# Side-chain swaps in a nanobody against an Alkalibacillus RNA-binding protein

The target, an RNA-binding protein from Alkalibacillus or one domain of it: MNEDLVKNFWHKFVQENPQLADENTPYTSWAFGSNEEQARELLDLVKSGDKTATCSLYRMYEVEDAPLPTEGEFNVITDWSGNPEAVTRTTDLDIIPFLAVPEDFAEKEGEGDKSYEYWHDAHVEFFTEELKSINEEFEDDLPVVCEQFELLYKE

The starting nanobody: EVKLVESGGGLVQPGGSLRLSCAASGFTSRNLISGWYRQTPGKQRDLVADITIGGSTNYGDSVKGRFTISRDNTKNTVYLQMNSLKPEDTAVYYCARHGFNTRVNNVYWGQGTQVTVSS

Predicted starting complex, target first:
């Protein structure tokens, strides 16, 4: 059922943009953030063009035995309830220590006043909570997966 | 394979109660948020309730005071106690687990259980 919503959204995207993809092009579907409010805020930033990057802990890919994203992958972004609203394509991927994330990347995440300080403090808080769930502590040299992306479609 | 199985749906009269269960298997770690969502035909899916790994809860406005989400970690199961049911609560109810922000394993959905509230 939930996959029907996303599949129908993908269908609409490819019908309107046949030069970019087709029905069989692989994509993943996911939501930003850790709660409904955060997912809504970040998705709205993507749809407005203010957010073109996202950052996640490499450690969590290890814990989940999850494949890393790759450049060129398509994403269907949903709100917290799984309702699709955007299609993006990953354009750049870097894995670097958190403390080494450049200021221009932090600005591309689009959060708050777009300052590095806001971005830094928000992500320390976010990552600390994720690590706490597996009984690990935050350290500023932990690797982060830094993705940049382009918005291809929204509703 | 990661799997979420809902149970406990059914037909109930207005004012009645139901308890939904969502049993999970195949997860390598605990997800951060477990929750219940509902959808009526032709409409978007709405958050009903969620619960964090730390025990903090959040409810949709229309169910506050009537529904209670809870968790049993030993059974890897999340529950939704639904009291004072109204016809407007009629929907397919889905459980979901939102995990770490790893994109591919970000969220898992159950197949849904029907709840029907009618006299």
């Amino acid at each position: 059922m939930n996959e029907d919503l996303v599949k129908n959204f993908w269908h609409k995207f490819v019908q309107e943009n046949p030069q970019l993809a087709d029905e069989n092009t692989p994509y993943t579907s996911w939501a930003f953030g850790s709660n409904e409010e955060q997912a809504r805020e970040l998705l709205d930033l993507v749809k407005s063009g203010d957010k073109t990057a996202t950052c996640s802990l490499y450690r969590m890919y290890e814990v989940e035995d999850a494949p890393l994203p790759t450049e060129g992958e398509f994403n269907v972004i949903t709100d917290w309830s799984g309702n699709p609203e955007a299609v993006t394509r990953t354009t750049d991927l870097d894995i670097i220590p958190f403390l080494a994330v450049p200021e221009d990347f932090a600005e591309k995440e689009g959060e708050g006043d777009k300052s590095y300080e806001y971005w830094h403090d928000a992500h320390v808080e976010f990552f600390t909570e994720e690590l706490k769930s597996i009984n690990e502590e935050f350290e500023d040299d932990l690797p982060v997966v830094c993705e940049q992306f382009e918005l291809l479609y929204k509703e | 394979e990661v799997k979420l199985v809902e149970s406990g749906g059914g037909l109930v009269q207005p004012g009645g109660s139901l308890r939904l269960s969502c049993a999970a298997s195949g997860f390598t770690s605990r997800n951060l948020i477990s929750g219940w969502y509902r959808q009526t035909p032709g409409k978007q899916r709405d958050l009903v309730a969620d619960i964090t790994i730390g025990g903090s809860t959040n409810y949709g406005d229309s169910v506050k005071g009537r529904f209670t989400i809870s968790r049993d970690n030993t059974k890897n199961t999340v529950y939704l106690q639904m009291n004072s049911l109204k016809p407007e609560d009629t929907a397919v109810y889905y459980c979901a687990r939102h995990g770490f922000n790893t994109r591919v394993n970000n969220v898992y959905w159950g197949q849904g259980t029907q709840v029907t509230v009618s006299s």

Residues are numbered sequentially along each chain, not by an antibody scheme. All structures and binding outcomes here were predicted by computer, and none was measured.

In the starting model, target W80 and S81 met a cluster of binder side chains: I33 in CDR1, H98 in CDR3, and framework residues including Y37 and R45. Along CDR3, binder F100 and T102 lay against target M60, while binder R103 paired with target E73 and E147. Each variant was built on the template, meaning the best design so far.

## I33L and N101Y

Compared with the starting template, I33L with N101Y produced far looser predicted binding. In CDR1, leucine kept little of isoleucine's contact with target W80. In CDR3, tyrosine replaced a loosely engaged asparagine, lay against target W30, F32, S56 and F126, and hydrogen-bonded to target T54 and E130. Added contacts thus did not ensure a better design, though neither swap could be blamed alone.

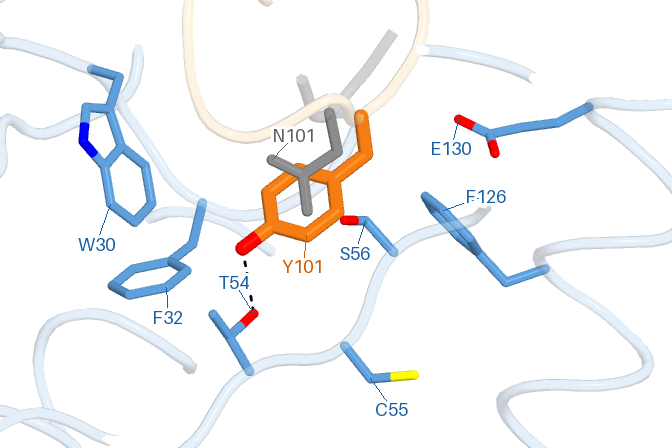
N101Y among target W30, F32, T54 and F126, with the old side chain gray, the new one orange and target residues blue. Dashes in these pictures mark polar contacts in a single prediction; the description keeps to bonds found in a majority of the models.

## D50M and N101L

The D50M and N101L variant looked like a far worse binder than the template in the model. Binder D50 in CDR2 had grazed target W80, and binder N101 had made only light contacts. With both polar groups made hydrophobic, the complex could not be reliably placed, leaving no new contacts to interpret.

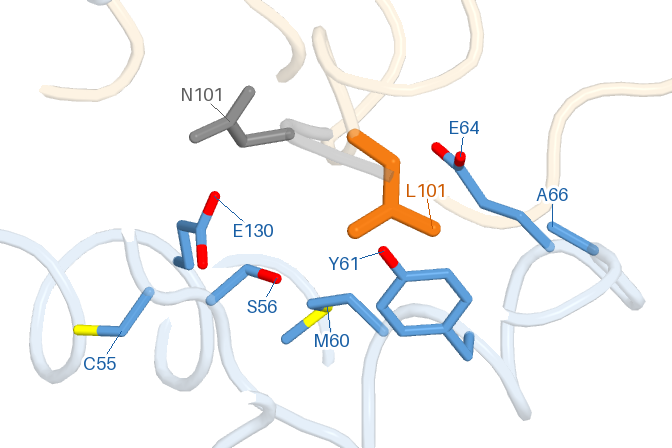
N101L with target S56, M60, Y61 and E130.

## H98M and T102Y

Together, H98M and T102Y in CDR3 were predicted to reduce affinity greatly. Histidine had rested on target W80, and threonine on target M60 and Y61. Tyrosine may have been too bulky there, but the model gave no trustworthy arrangement in which to check.

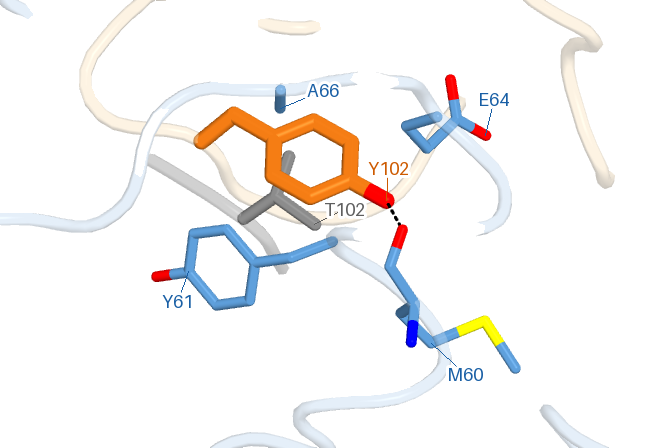
T102Y with target M60, Y61, E64 and A66.

## S34M

Binder S34M outperformed the template in predicted binding and was carried forward. Neither side chain at this CDR1 position held a steady target contact. Elsewhere, binder D50 gained a hydrogen bond to target W80, and binder R97 a salt bridge to target E64. This position usually faces a nanobody's core, so methionine may have helped by supporting the binding loops from within.

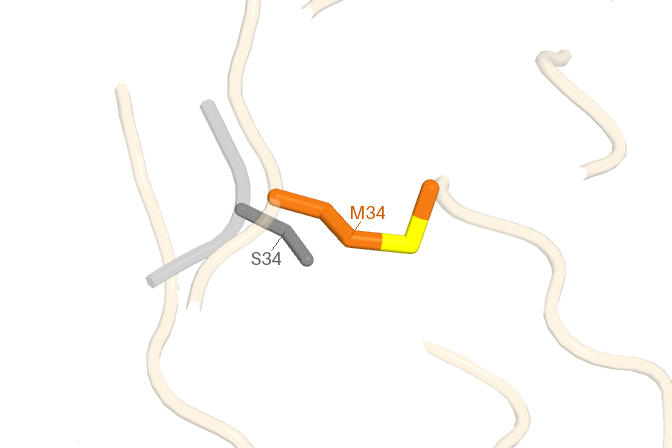
Binder S34M, with no target residue near enough to draw.

## D50V

With D50V, the computed strength of binding shrank sharply. The CDR2 aspartate had hydrogen-bonded to target W80, whereas valine made no lasting contact. A carboxylate can accept a hydrogen bond from tryptophan's ring NH and valine's side chain cannot, which plausibly explains the loss.

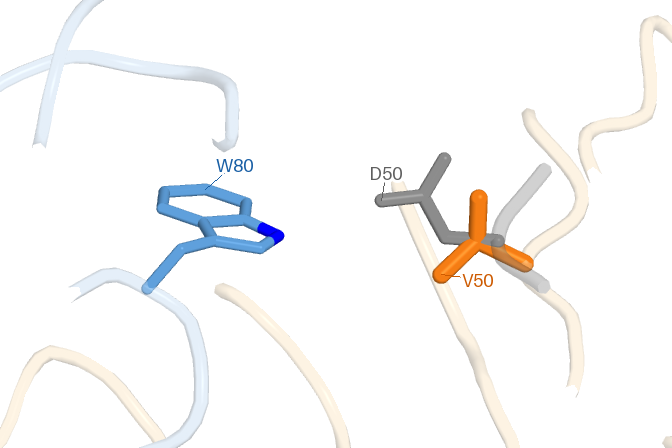
D50V beside target W80.

## S29H

Binder S29H moved predicted binding in neither direction to any clear degree. The CDR1 serine's hydrogen bond to target E64 gave way to a glancing histidine contact, suggesting that this bond was dispensable. The template kept serine.

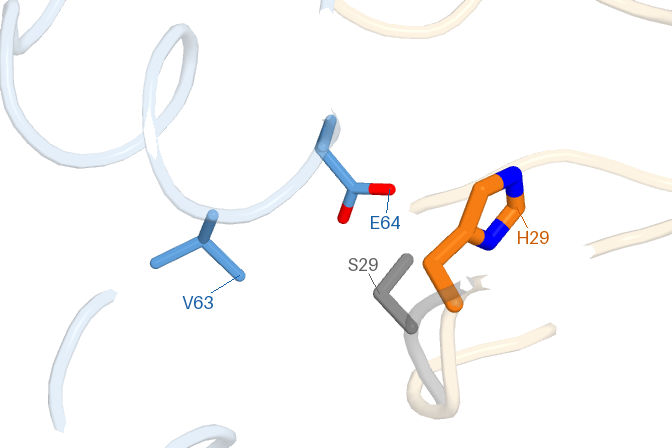
Binder S29H beside target V63 and E64.

## N58G and V104N

N58G with V104N gave looser modelled binding than the template. Position 58 in CDR2 lost a faint contact with target E36, and position 104 in CDR3 lost its packing against target Y61. Binder N106 also lost its hydrogen bond to the backbone of target A31. A polar amide may suit the aromatic ring less well than valine, although the two swaps were not separated.

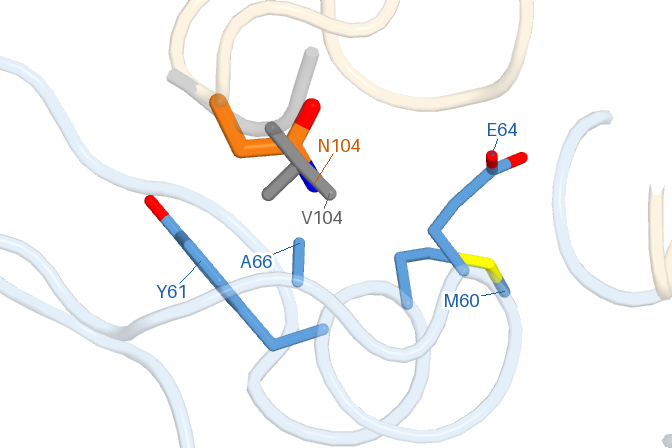
V104N with target M60, Y61, E64 and A66.

## R103K

In the model, R103K looked like neither a better nor a worse binder than the template. Lysine in CDR3 preserved the salt bridges to target E73 and E147 and the packing against target W30 and P69. Either long, positive side chain appeared to suit this acidic patch, and arginine stayed.

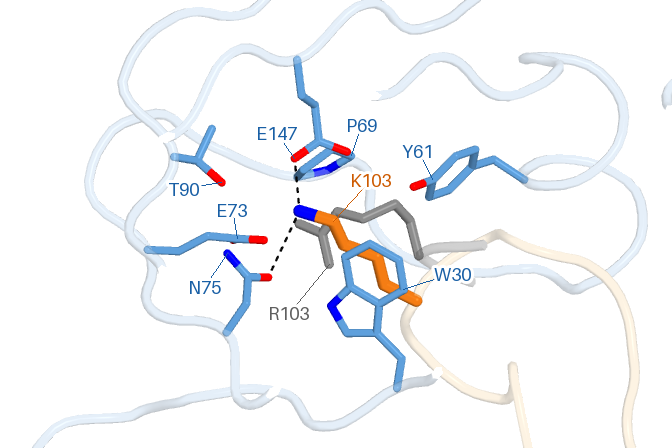
R103K among target W30, P69, E73 and E147.

## F100Y and N101G

F100Y with N101G in CDR3 was predicted to be roughly affinity-neutral and was not kept. Tyrosine retained phenylalanine's contacts with target M60, V63, E64 and I134 and added target S133. Glycine gave up asparagine's packing against target F126 and its backbone hydrogen bond to target E130. Gains and losses may have cancelled, or both may have been small.

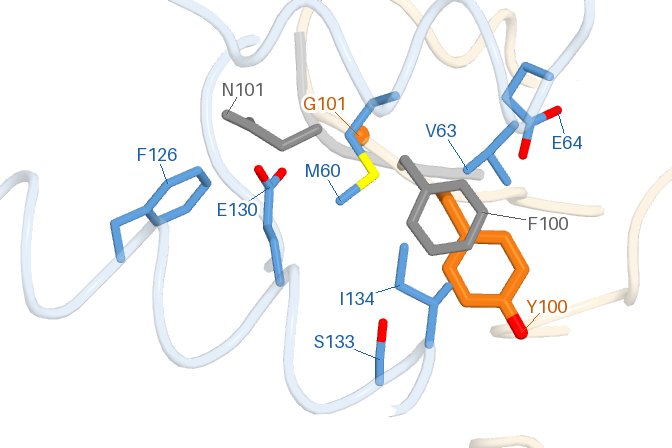
F100Y and N101G with target M60, E64, F126, E130 and I134.

## H98M

H98M alone underperformed the template in predicted binding. Histidine had lain against target W80, but methionine found no stable partner, and the salt bridge from binder R97 to target E64 disappeared. New contacts from binder Y37 and T102 to target W80 did not compensate. A compact, flat ring probably fitted here better than a flexible chain.

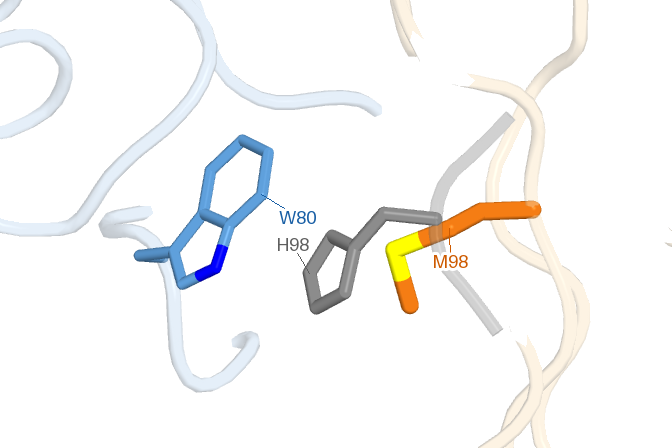
H98M beside target W80.

## F100L

With F100L, the expected strength of binding persisted. Leucine still touched target M60 but no longer target V63, E64 or I134, and binder R97 lost its salt bridge to target E64. Neither the aromatic ring nor that bridge seemed essential. The template was unchanged.

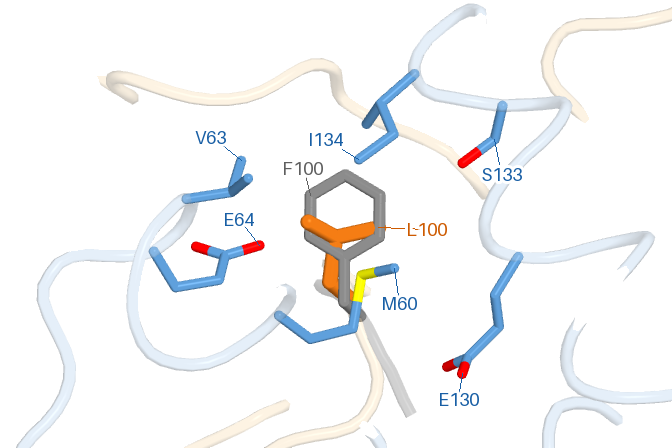
F100L with target M60, V63, E64 and I134.

## S29L and I33T

Binder S29L with I33T, both in CDR1, sent predicted binding downward. Leucine lost serine's hydrogen bond to target E64, while threonine still touched target W80. Binder N106 again lost its bond to target A31. Since S29H had been tolerated, the smaller, more polar threonine against tryptophan was a plausible cause, but it was not tested alone.

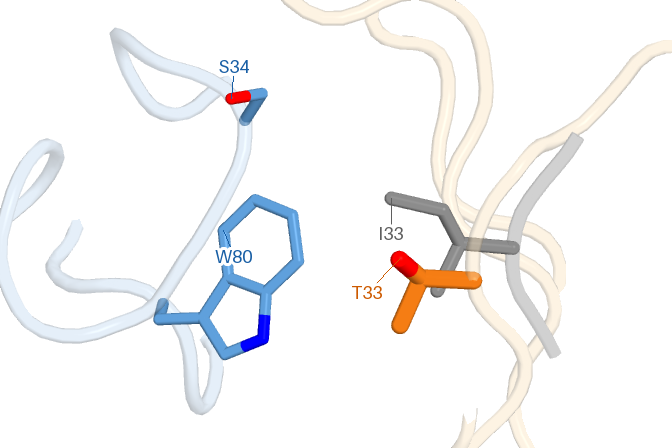
I33T beside target S34 and W80.

## I53L and N105G

I53L with N105G produced tighter predicted binding, and both swaps joined the template. Position 53 in CDR2 had no steady target contact before or after, while the new CDR3 glycine just brushed target E64.

The larger changes were nearby. Binder H98 and T102 gained hydrogen bonds to the backbones of target W80 and A31, respectively, and binder N101 gained one to target S56. Binder R103 lost contacts, including its salt bridge to target E73. Glycine allows backbone angles that other residues resist and may have let CDR3 settle differently, though the credit belonged to the pair.

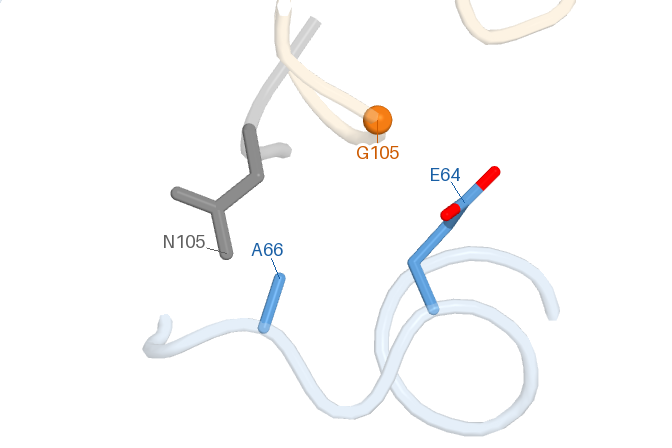
N105G beside target E64 and A66.

## R30Y and H98Y

The R30Y and H98Y variant looked like a much poorer binder than the template in the prediction. Binder Y30 in CDR1 only skimmed target V63 and E64, where arginine had made no steady contact. Binder Y98 still lay against target W80 but lacked histidine's hydrogen bond to its backbone. Binder I33, Y37 and Q44 lost packing against target W80, S81 and N83, respectively, and binder D46 came near the like-charged target E36. The larger ring at 98 may have disturbed this whole patch.

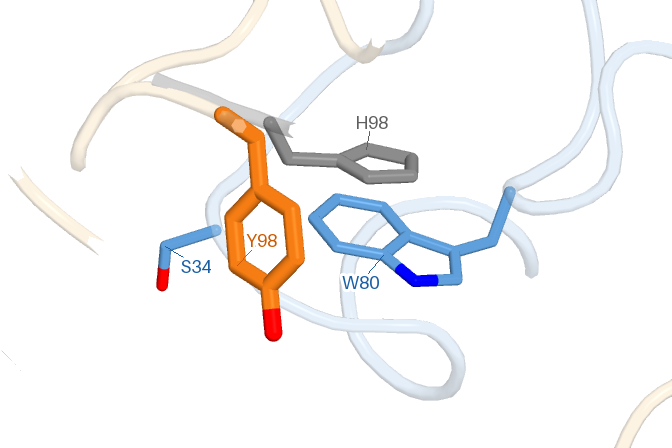
H98Y beside target S34 and W80.

## S56T

Binder S56T was computed to be about affinity-neutral and was not retained. Neither serine nor threonine at this CDR2 position engaged the target, so the extra methyl group presumably had little to act on.

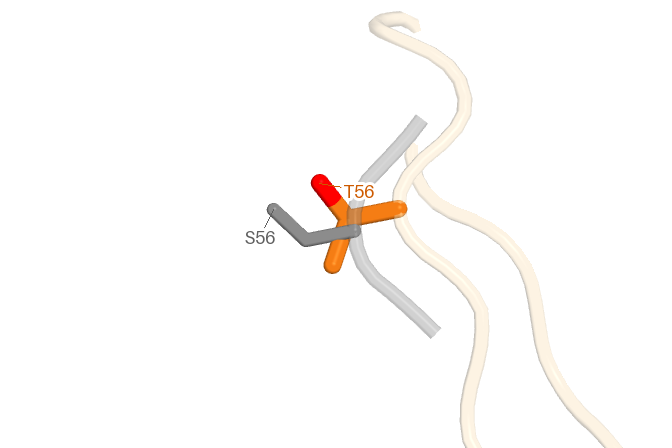
Binder S56T, with no target residue within drawing range.

## V104L

V104L fell far below the template in predicted binding. Leucine kept valine's contacts with target M60, Y61 and E64 and also reached target A66. Binder R103 regained its bridge to target E73, but binder H98 and N101 lost their hydrogen bonds to target W80 and S56. The extra carbon may have pushed CDR3 out of its favorable position.

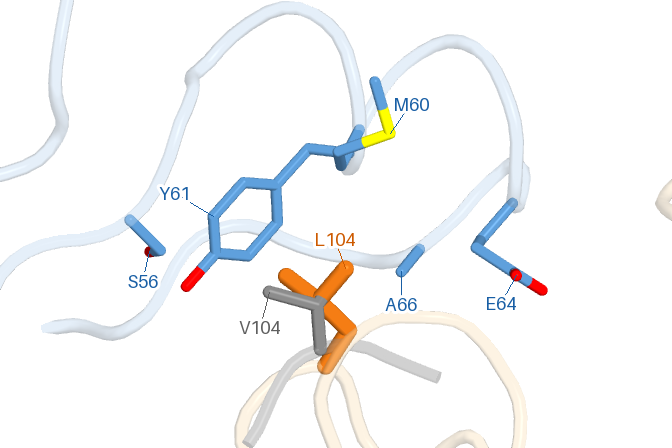
V104L among target S56, M60, Y61, E64 and A66.

## N106G

With N106G, the predicted strength of binding grew, and the swap was kept. Neither the template's asparagine nor the glycine at this CDR3 position held a steady target contact, so the contacts did not explain the gain. Extra backbone freedom was one possibility.

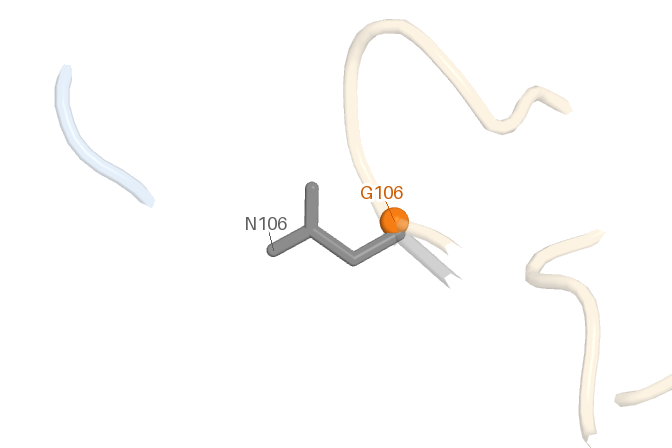
N106G, with no target residue close enough to show.

## S34M, I53L, N105G and N106G together

The best design overall carried these four swaps and was predicted to bind far better than the start.

Its sequence: EVKLVESGGGLVQPGGSLRLSCAASGFTSRNLIMGWYRQTPGKQRDLVADITLGGSTNYGDSVKGRFTISRDNTKNTVYLQMNSLKPEDTAVYYCARHGFNTRVGGVYWGQGTQVTVSS

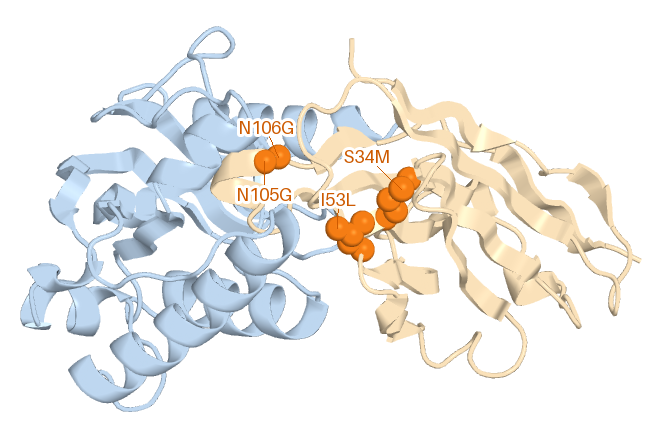
The final complex, with the target pale blue, the binder pale orange and the side chains that differ from the start as orange spheres.

## What this target wanted from a binder

The predictions favored a close fit around target W80 and S81, supplied by binder I33, Y37, D50 and H98 with framework R45, L47 and W109. Single swaps supported a hydrogen-bond acceptor at binder position 50, a compact polar ring at 98, and a small hydrophobe at 104, facing target M60 and Y61. Binder position 103 accepted either arginine or lysine opposite target E73 and E147, and position 100 accepted an aromatic or aliphatic hydrophobe.

At binder positions with little or no target contact, the predictions favored methionine at 34, glycine at 106, and glycine at 105 together with leucine at 53. They disfavored hydrophobic replacements for D50, methionine or tyrosine at 98, and a larger or polar residue at 104. Replacing I33 or enlarging N101 also fared poorly, although these swaps, like H98Y and V104N, were seen only alongside another.